# A nanobody against thioredoxin

An aspartate on a helix of thioredoxin holds out its negative charge just before a leucine and a valine, so that polar and greasy surfaces lie side by side. This patch is the site for a 115-residue nanobody.

Target sequence: MEISKHIYLATTEGCEACRIMERILKQVQRDNVYTFSIQVRDYKLLPEFIRVDLVLTDFPTLIFLENNVIKYNVTGTMSAKKLQEIIKDLHFN

Starting nanobody: EVQLVESGGGLVQAGESLRLSCAASGSLSTNVRMGWYRQPPGKQREGVAAINHKGYTGYAESVKGRFAISKANAKNTVYLQMNSLRPEDTAVYYCKVRVGRSEYWGQGTQVTVSS

Predicted starting complex, target first:
């Protein structure tokens, strides 16, 4: 079976908030590994279709994909609880 | 709710230029991303160019150097300047606005580039 749901964490060099959000995302992934994958990427290394759509300049940014369609994106850090709420609202659980 | 009105399409010869406009109305937040997509005949819709709330731009590799996206001081209108047009640029061009979890699409405008 192929995973259709992906969460990208877009990062940049020297971004402490990116490290914080990465830790939170990996903690949440432990509980949901079978419903989505996680991709932590420097923003310059994101797939072209994402880079052309979002034009990111603020980090960290979470990007929620299903079947290569961007469903949602949000910038900044958040608690694990808030992240889980977003995952549930998007049916990524 | 956002309403989008596109204009500026048409029939041109290869090498010529066109300028597309997209006026957005309705309720817009300050963190609006605006952009252009196109759907060539018989192909899937693809991203062309986008501009974020800070004015930074991004382009598909196929149009980089030929197309330029910009927006008006009012922040509710986005333009696509298309230079050095090629037959493979023939497509229906759509304006898109993303506000949070919502996407809004224009009706589309036909651009036809003859050889």
């Amino acid at each position: 079976m192929e995973i259709s749901k992906h969460i990208y964490l877009a990062t940049t060099e020297g971004c402490e908030a990116c490290r914080i959000m990465e830790r939170i995302l990996k903690q949440v992934q432990r509980d949901n590994v079978y419903t989505f994958s996680i991709q932590v990427r420097d923003y310059k290394l994101l797939p072209e279709f994402i880079r052309v759509d979002l034009v990111l300049t603020d980090f960290p940014t979470l990007i929620f994909l299903e079947n290569n369609v961007i469903k949602y994106n949000v910038t900044g850090t958040m608690s694990a609880k808030k992240l889980q709420e977003i995952i549930k609202d998007l049916h990524f659980n | 709710e956002v309403q989008l009105v596109e204009s500026g399409g048409g029939l041109v010869q290869a090498g010529e230029s066109l300028r597309l406009s997209c006026a957005a109305s309705g309720s817009l937040s300050t963190n609006v991303r605006m952009g252009w997509y196109r759907q060539p005949p018989g192909k899937q819709r693809e991203g062309v160019a986008a501009i974020n709330h800070k004015g930074y731009t991004g382009y598909a590799e196929s149009v980089k150097g030929r197309f330029a996206i910009s927006k008006a001081n009012a922040k509710n209108t986005v333009y696509l300047q298309m230079n050095s047009l090629r037959p493979e640029d023939t497509a229906v061009y759509y304006c898109k606005v993303r506000v949070g979890r919502s996407e809004y699409w224009g009706q589309g405008t036909q651009v036809t580039v003859s050889s």

All structures and rankings here come from computation, and no affinity has been measured. Residues are numbered sequentially along each chain, rather than by an antibody scheme.

The aspartate is target Asp53. At the start, the binder meets it with salt bridges from Lys96 and Arg98 in CDR3 and a hydrogen bond from framework Tyr37. Arg33 in CDR1 hydrogen-bonds to the backbone of target Leu54, CDR2 lies along the target loop from Val55 to Asp58, and CDR3 reaches the strand bearing target Ile70 to Asn73.

Each step alters the incumbent, the best design so far, and is compared with it. Substitutions always name binder residues.

## 1. Thr57Tyr + Tyr59His

In CDR2, binder Thr57 grazes target Val55 and Tyr59 grazes target Val52. The variant ranks far lower, with no reliable pose, and is dropped. Such light contacts do little to explain so large a loss.

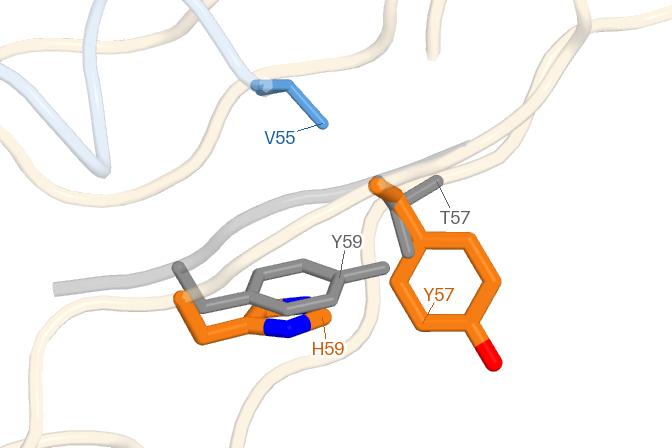
Thr57Tyr and Tyr59His near target Val55, with old side chains gray, new ones orange and target residues blue. These views use one predicted model apiece and draw its polar contacts as dashes; only those that persist from model to model count as bonds in the text.

## 2. Ala50Ile + Lys96Asn

Ala50 in CDR2 rests against target Asp53, which Lys96 binds by a salt bridge. The pair is predicted to weaken binding and is discarded. In a changed pose, Ile50 touches target Phe49, Val52 and Asp53, while Asn96 has no lasting contact. The added packing apparently cannot replace the charge pairing.

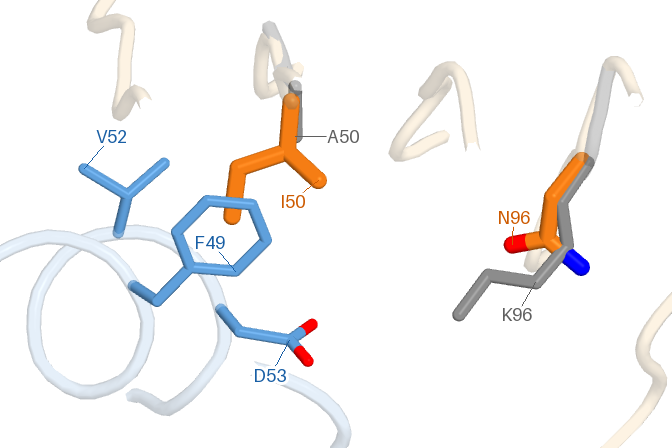
Ala50Ile and Lys96Asn by target Phe49, Val52 and Asp53, with the old binder laid onto the new pose.

## 3. Arg98Asn + Arg101Ile

Arg98 pairs with target Asp53 and leans on Ile70, while Arg101 lies against target Tyr72. Predicted binding weakens sharply, so the incumbent stays. The variant has no dependable placement, but asparagine lacks both the reach and the charge of Arg98, a plausible cause.

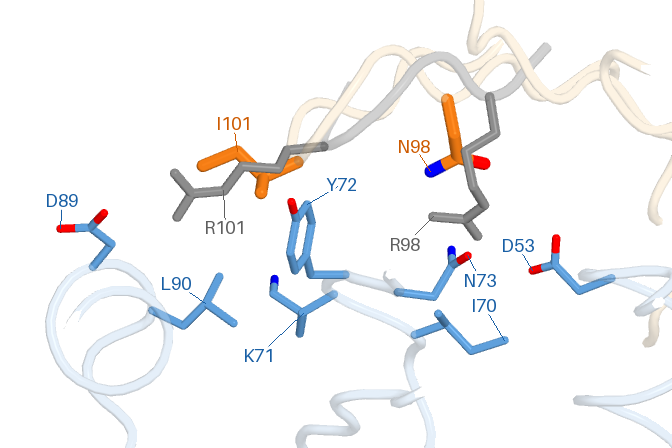
Arg98Asn and Arg101Ile among target residues including Asp53, Ile70 and Tyr72.

## 4. Tyr56Leu + Thr57Lys

Binder Tyr56 packs against target Thr57, and binder Thr57 brushes target Val55. This design ranks much lower and is set aside, its pose unresolved. Leucine may cover the target loop less well than a flat ring, though the lysine could equally be responsible.

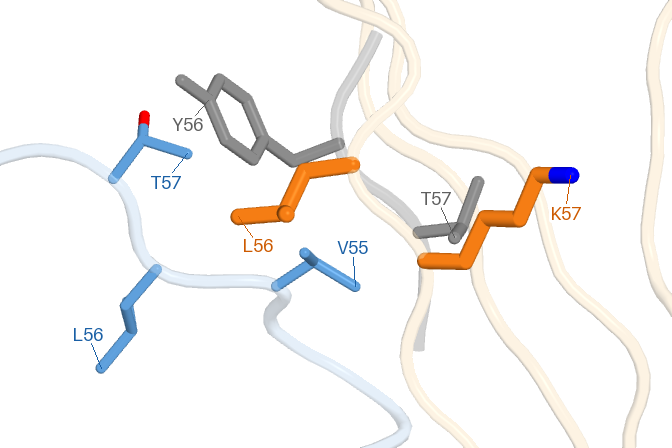
Tyr56Leu and Thr57Lys beside target Val55, Leu56 and Thr57.

## 5. Arg101Gly + Glu103Asp

Arg101 contacts target Tyr72, and Glu103, also in CDR3, sits near the like charge of target Asp53. The result ranks lower and is not kept. No clear pose emerges. Glycine presumably forfeits the packing against Tyr72, while aspartate retains the negative charge.

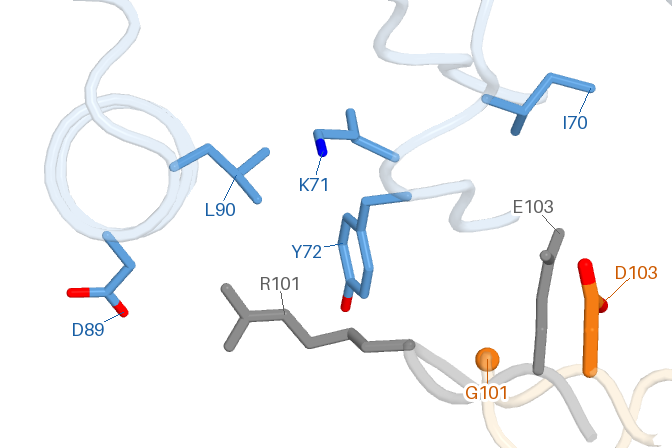
Arg101Gly and Glu103Asp with target Ile70, Lys71 and Tyr72.

## 6. Tyr56Arg + Gly58Asn + Arg101Tyr

Tyr56 covers target Thr57, Gly58 in CDR2 skims target Val55, and Arg101 meets target Tyr72. Together the substitutions are predicted to weaken binding, and the incumbent holds. With the pose uncertain and separate regions altered at once, the cause cannot be assigned.

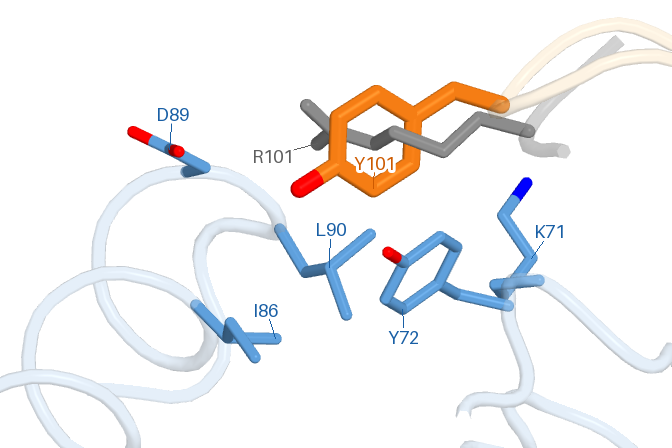
Arg101Tyr near target Lys71, Tyr72, Asp89 and Leu90.

## 7. Ile51Gly + Arg98Gly

Ile51 in CDR2 has only a glancing contact with target Val55, whereas Arg98 engages target Asp53 and Ile70. The variant ranks far lower, lacks a convincing pose and is rejected. Glycine cannot form the salt bridge, and removing Ile51 may also loosen the base of CDR2.

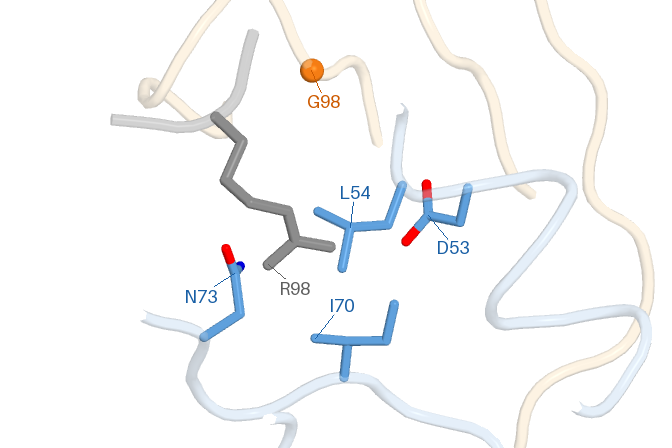
Arg98Gly with target Asp53, Leu54, Ile70 and Asn73.

## 8. Asn52Ser + Thr57Asn

Binder Asn52 packs against target Val55 and hydrogen-bonds to its backbone and to target Thr57. Binder Thr57 only skims Val55. Binding is predicted to weaken greatly, leaving the incumbent in place. No pose is trustworthy, but serine may be too short to span the partners that the asparagine's amide reaches.

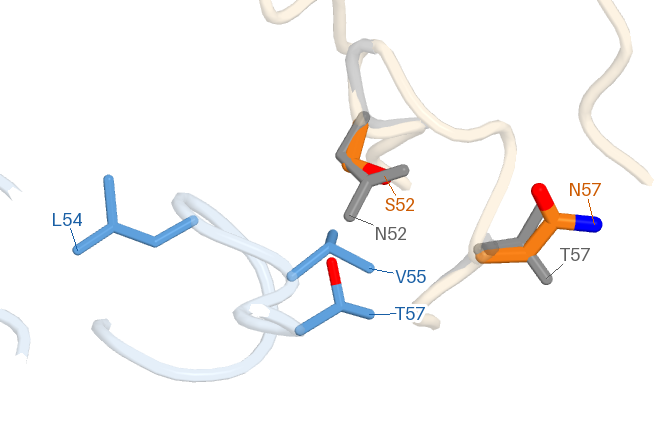
Asn52Ser and Thr57Asn by target Leu54, Val55 and Thr57, with the variant laid onto the earlier pose.

## 9. Tyr56Gly + Thr57Val + Tyr59Leu

Tyr56 rests on target Thr57, while binder Thr57 and Tyr59 lightly touch target Val55 and Val52, respectively. The design ranks lower and goes no further. Its placement is unsettled, and the loss of aromatic surface along CDR2 is one possible reason.

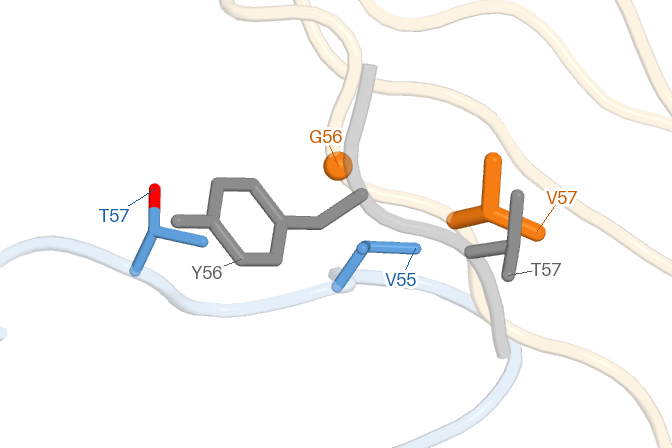
Tyr56Gly and Thr57Val beside target Val55 and Thr57.

## 10. Gly58Ala + Arg101His

Gly58 makes scant contact with target Val55, and Arg101 packs against target Tyr72. The variant ranks higher and becomes the incumbent. Ala58 now packs against Val55 and His101 keeps the Tyr72 contact, although Arg98 leaves target Ile70. A methyl group suits valine's nonpolar surface and may fill a small gap, but neither substitution is tested alone.

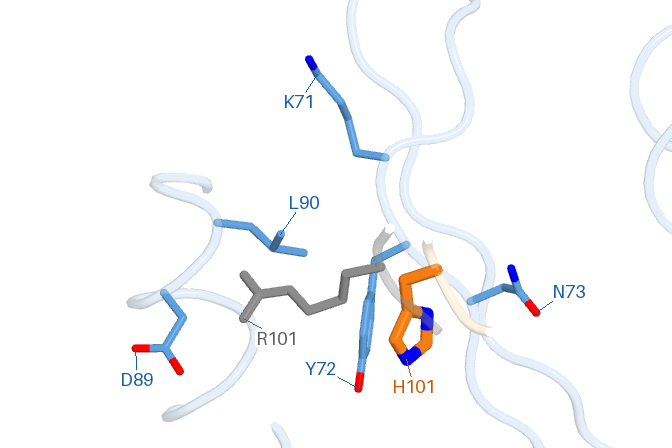
Arg101His near target Lys71, Tyr72 and Asn73.

## 11. Val99Asp + Gly100Asn + His101Arg

In CDR3, Val99 and Gly100 have no persistent target contact, and His101 lies on target Tyr72. The set is predicted to strengthen binding and is carried forward.

Asp99 grazes target Asn73. Asn100 packs against target Tyr72 and Asn73 and hydrogen-bonds to the latter, including backbone to backbone. Arg101 keeps Tyr72 and forms a salt bridge with target Asp89. Arg98 regains target Ile70, while framework Glu61 approaches the like charge of target Glu48. Closer pairing of CDR3 with the target strand probably explains the gain.

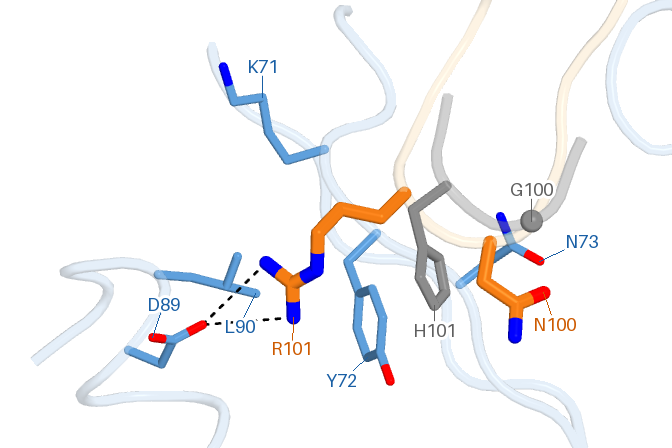
Gly100Asn and His101Arg with target Tyr72, Asn73 and Asp89.

## 12. Ile51Pro + Asp99Gly

Ile51 brushes target Val55, and Asp99 brushes target Asn73. The pair ranks far lower and is abandoned, with no credible pose. Little direct contact is at stake, so the cause may be conformational: proline restricts the backbone and removes its amide hydrogen, while glycine adds flexibility.

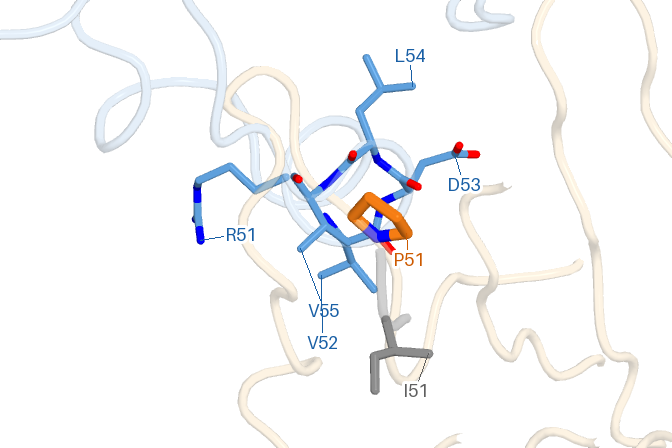
Ile51Pro near target Arg51 to Val55, with the variant laid onto the earlier pose.

## 13. Lys96Arg + Asp99Phe

Lys96 forms a salt bridge with target Asp53, and Asp99 sits at the edge of target Asn73. Predicted binding is much weaker, and the incumbent remains. Arg96 keeps the bridge, but Phe99 finds no steady partner. Arg98 loses its packing against target Leu54 and Ile70, and Asn100 its backbone pairing with Asn73. Extra bulk may displace CDR3 even though the charge pairing survives.

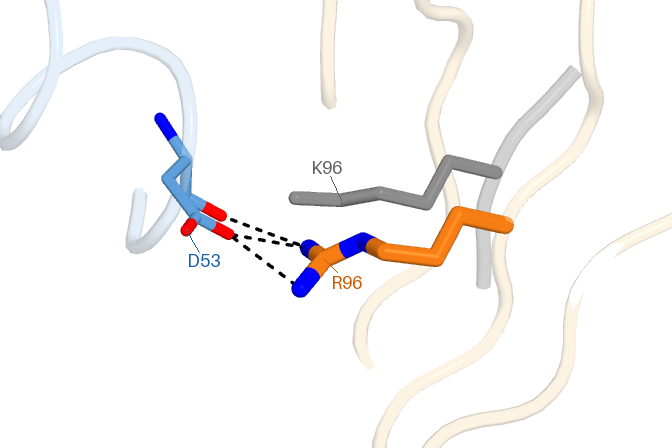
Lys96Arg beside target Asp53.

## 14. His53Lys + Lys96Ile + Arg98Tyr

Binder His53 in CDR2 has no stable contact. Lys96 and Arg98 pair with target Asp53, and Arg98 also packs against target Leu54 and Ile70. The variant ranks far lower and is discarded. It has no reliable pose, probably because neither isoleucine nor tyrosine can balance the aspartate's charge.

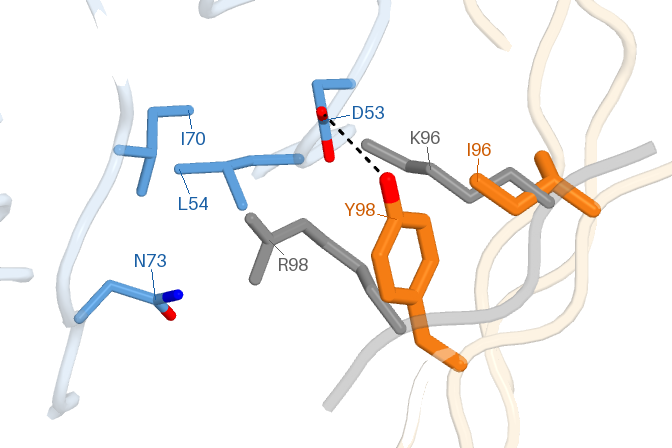
Lys96Ile and Arg98Tyr with target Asp53, Leu54, Ile70 and Asn73.

## 15. Asn52Arg + Tyr56Asp + Asn100Gly

Asn52 bonds to target Val55 and Thr57, Tyr56 packs against that threonine, and Asn100 holds target Tyr72 and Asn73. The combination is predicted to weaken binding greatly and is not adopted.

Arg52 preserves the old contacts and adds a salt bridge to target Asp58, while Asp56 packs against and hydrogen-bonds to target Thr57. Gly100, however, loses contact. Arg33 trades its hydrogen bonds with target Leu54 and Asn73 for bonds to target Asp53, and Arg98 loses its bridge there. The local gains seem to cost more in the surrounding network.

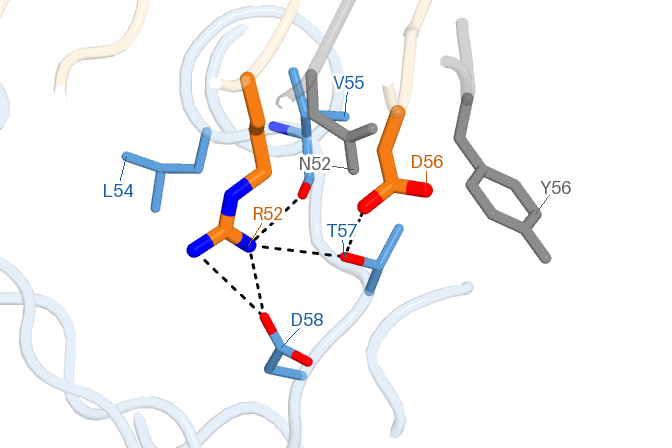
Asn52Arg and Tyr56Asp along target Val55, Thr57 and Asp58.

## 16. Arg33His + Ala50Tyr + Asn100His

Arg33 hydrogen-bonds to target Asn73 and the backbone of Leu54, Ala50 grazes target Val52, Asp53 and Val55, and Asn100 engages target Tyr72 and Asn73. The design ranks much lower, so the incumbent stands. The pose is indeterminate. Histidine may fall short of Arg33's partners, and tyrosine may crowd the space around Ala50.

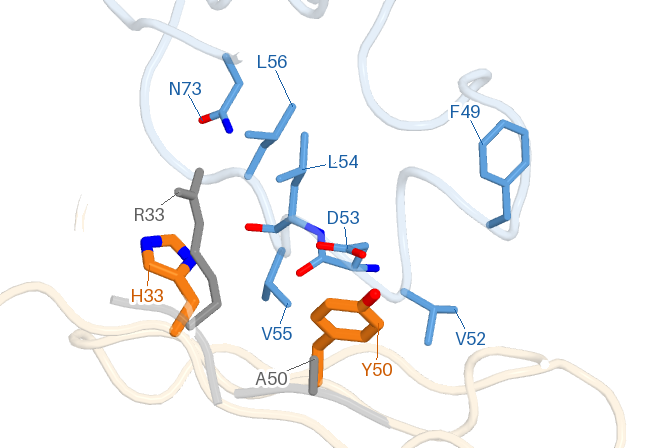
Arg33His and Ala50Tyr near target Val52 to Val55 and Asn73, with the variant laid onto the earlier pose.

## 17. Arg33Trp + Arg98Asn + Arg101His

Arg33 contacts target Leu54 and Asn73, Arg98 target Asp53, Leu54 and Ile70, and Arg101 target Tyr72 and Asp89. Predicted binding falls steeply, and the variant, with no dependable pose, is dropped. Since His101 was tolerated in step 10, the loss of Arg33 and Arg98 is the likelier cause.

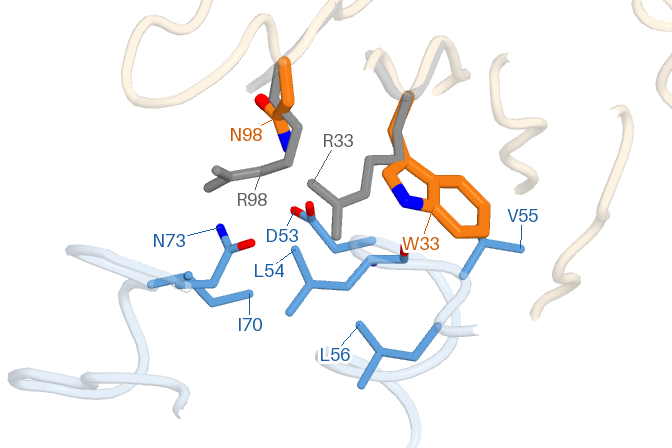
Arg33Trp and Arg98Asn by target Asp53, Leu54, Ile70 and Asn73, with the variant laid onto the earlier pose.

## 18. Thr30Ser + Arg101Asn

Thr30 in CDR1 makes no regular contact, while Arg101 packs against target Tyr72 and pairs with Asp89. This variant ranks higher and takes over as incumbent.

Ser30 remains free. Asn101 gives up the salt bridge but keeps Tyr72 and hydrogen-bonds to target Asn73, including its backbone. Arg33's bond and Asn100's backbone pairing with Asn73 lapse, as does Glu61's proximity to the charge of target Glu48. A short amide may suit the strand, though its contribution is not isolated.

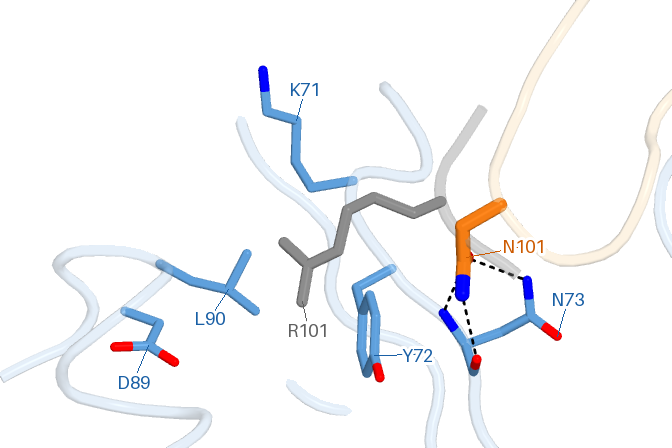
Arg101Asn with target Tyr72, Asn73 and Asp89.

## 19. Val32Tyr + His53Ser + Asn101Arg

Val32 in CDR1 has no steady contact, binder His53 grazes target Asp58, and Asn101 engages target Tyr72 and Asn73. The variant ranks about level, and the incumbent is retained. Tyr32 and Ser53 make no lasting contact, and Arg101 keeps only Tyr72. Arg33 and Asn100 recover their bonds to Asn73, and Asn100 packs against Tyr72, suggesting that the strand can be held comparably in either arrangement.

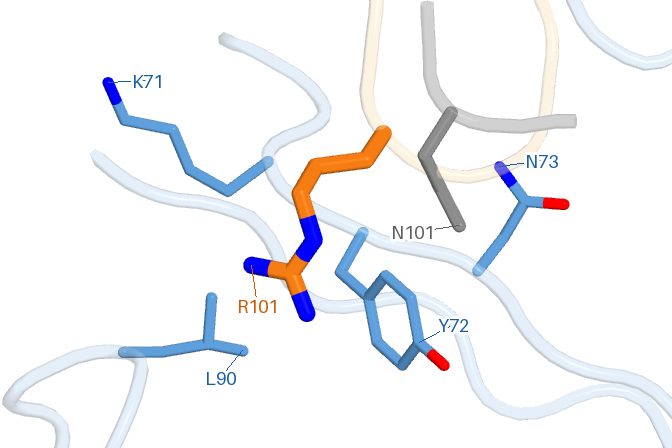
Asn101Arg near target Lys71, Tyr72 and Asn73.

## What the target wants

The best design is that of step 18, carrying Thr30Ser + Gly58Ala + Val99Asp + Gly100Asn + Arg101Asn. It ranks far higher than the start, and its modelled interface is confident.

Final nanobody: EVQLVESGGGLVQAGESLRLSCAASGSLSSNVRMGWYRQPPGKQREGVAAINHKGYTAYAESVKGRFAISKANAKNTVYLQMNSLRPEDTAVYYCKVRDNNSEYWGQGTQVTVSS

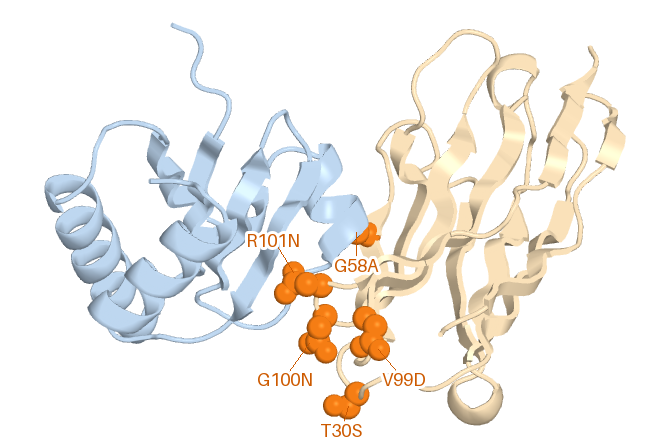
The final complex, with the target pale blue, the binder pale orange and side chains that differ from the start as orange spheres.

Because substitutions came in groups, preferences at single positions are inferences. The predictions favor positive charge around target Asp53, from binder Lys96 and Arg98, with a hydrogen bond from Tyr37. They also favor the long reach of Arg33 to the backbone of target Leu54.

Along the target loop, the preferred binder offers an amide at 52 for target Val55 and Thr57, a ring at 56 over that threonine, lysine at 54 for target Asp58, and a small methyl at 58 against Val55. At the strand, binder position 101 should pack against target Tyr72, as asparagine, arginine and histidine all can, while an asparagine at 100 or 101 hydrogen-bonds to target Asn73.

The predictions disfavor neutralizing binder positions 96 and 98, adding bulk at 50 or 99, and putting glycine or proline at 51. Even the lightly touching binder Thr57 and Tyr59 are best left alone, since every variant that altered them ranks lower.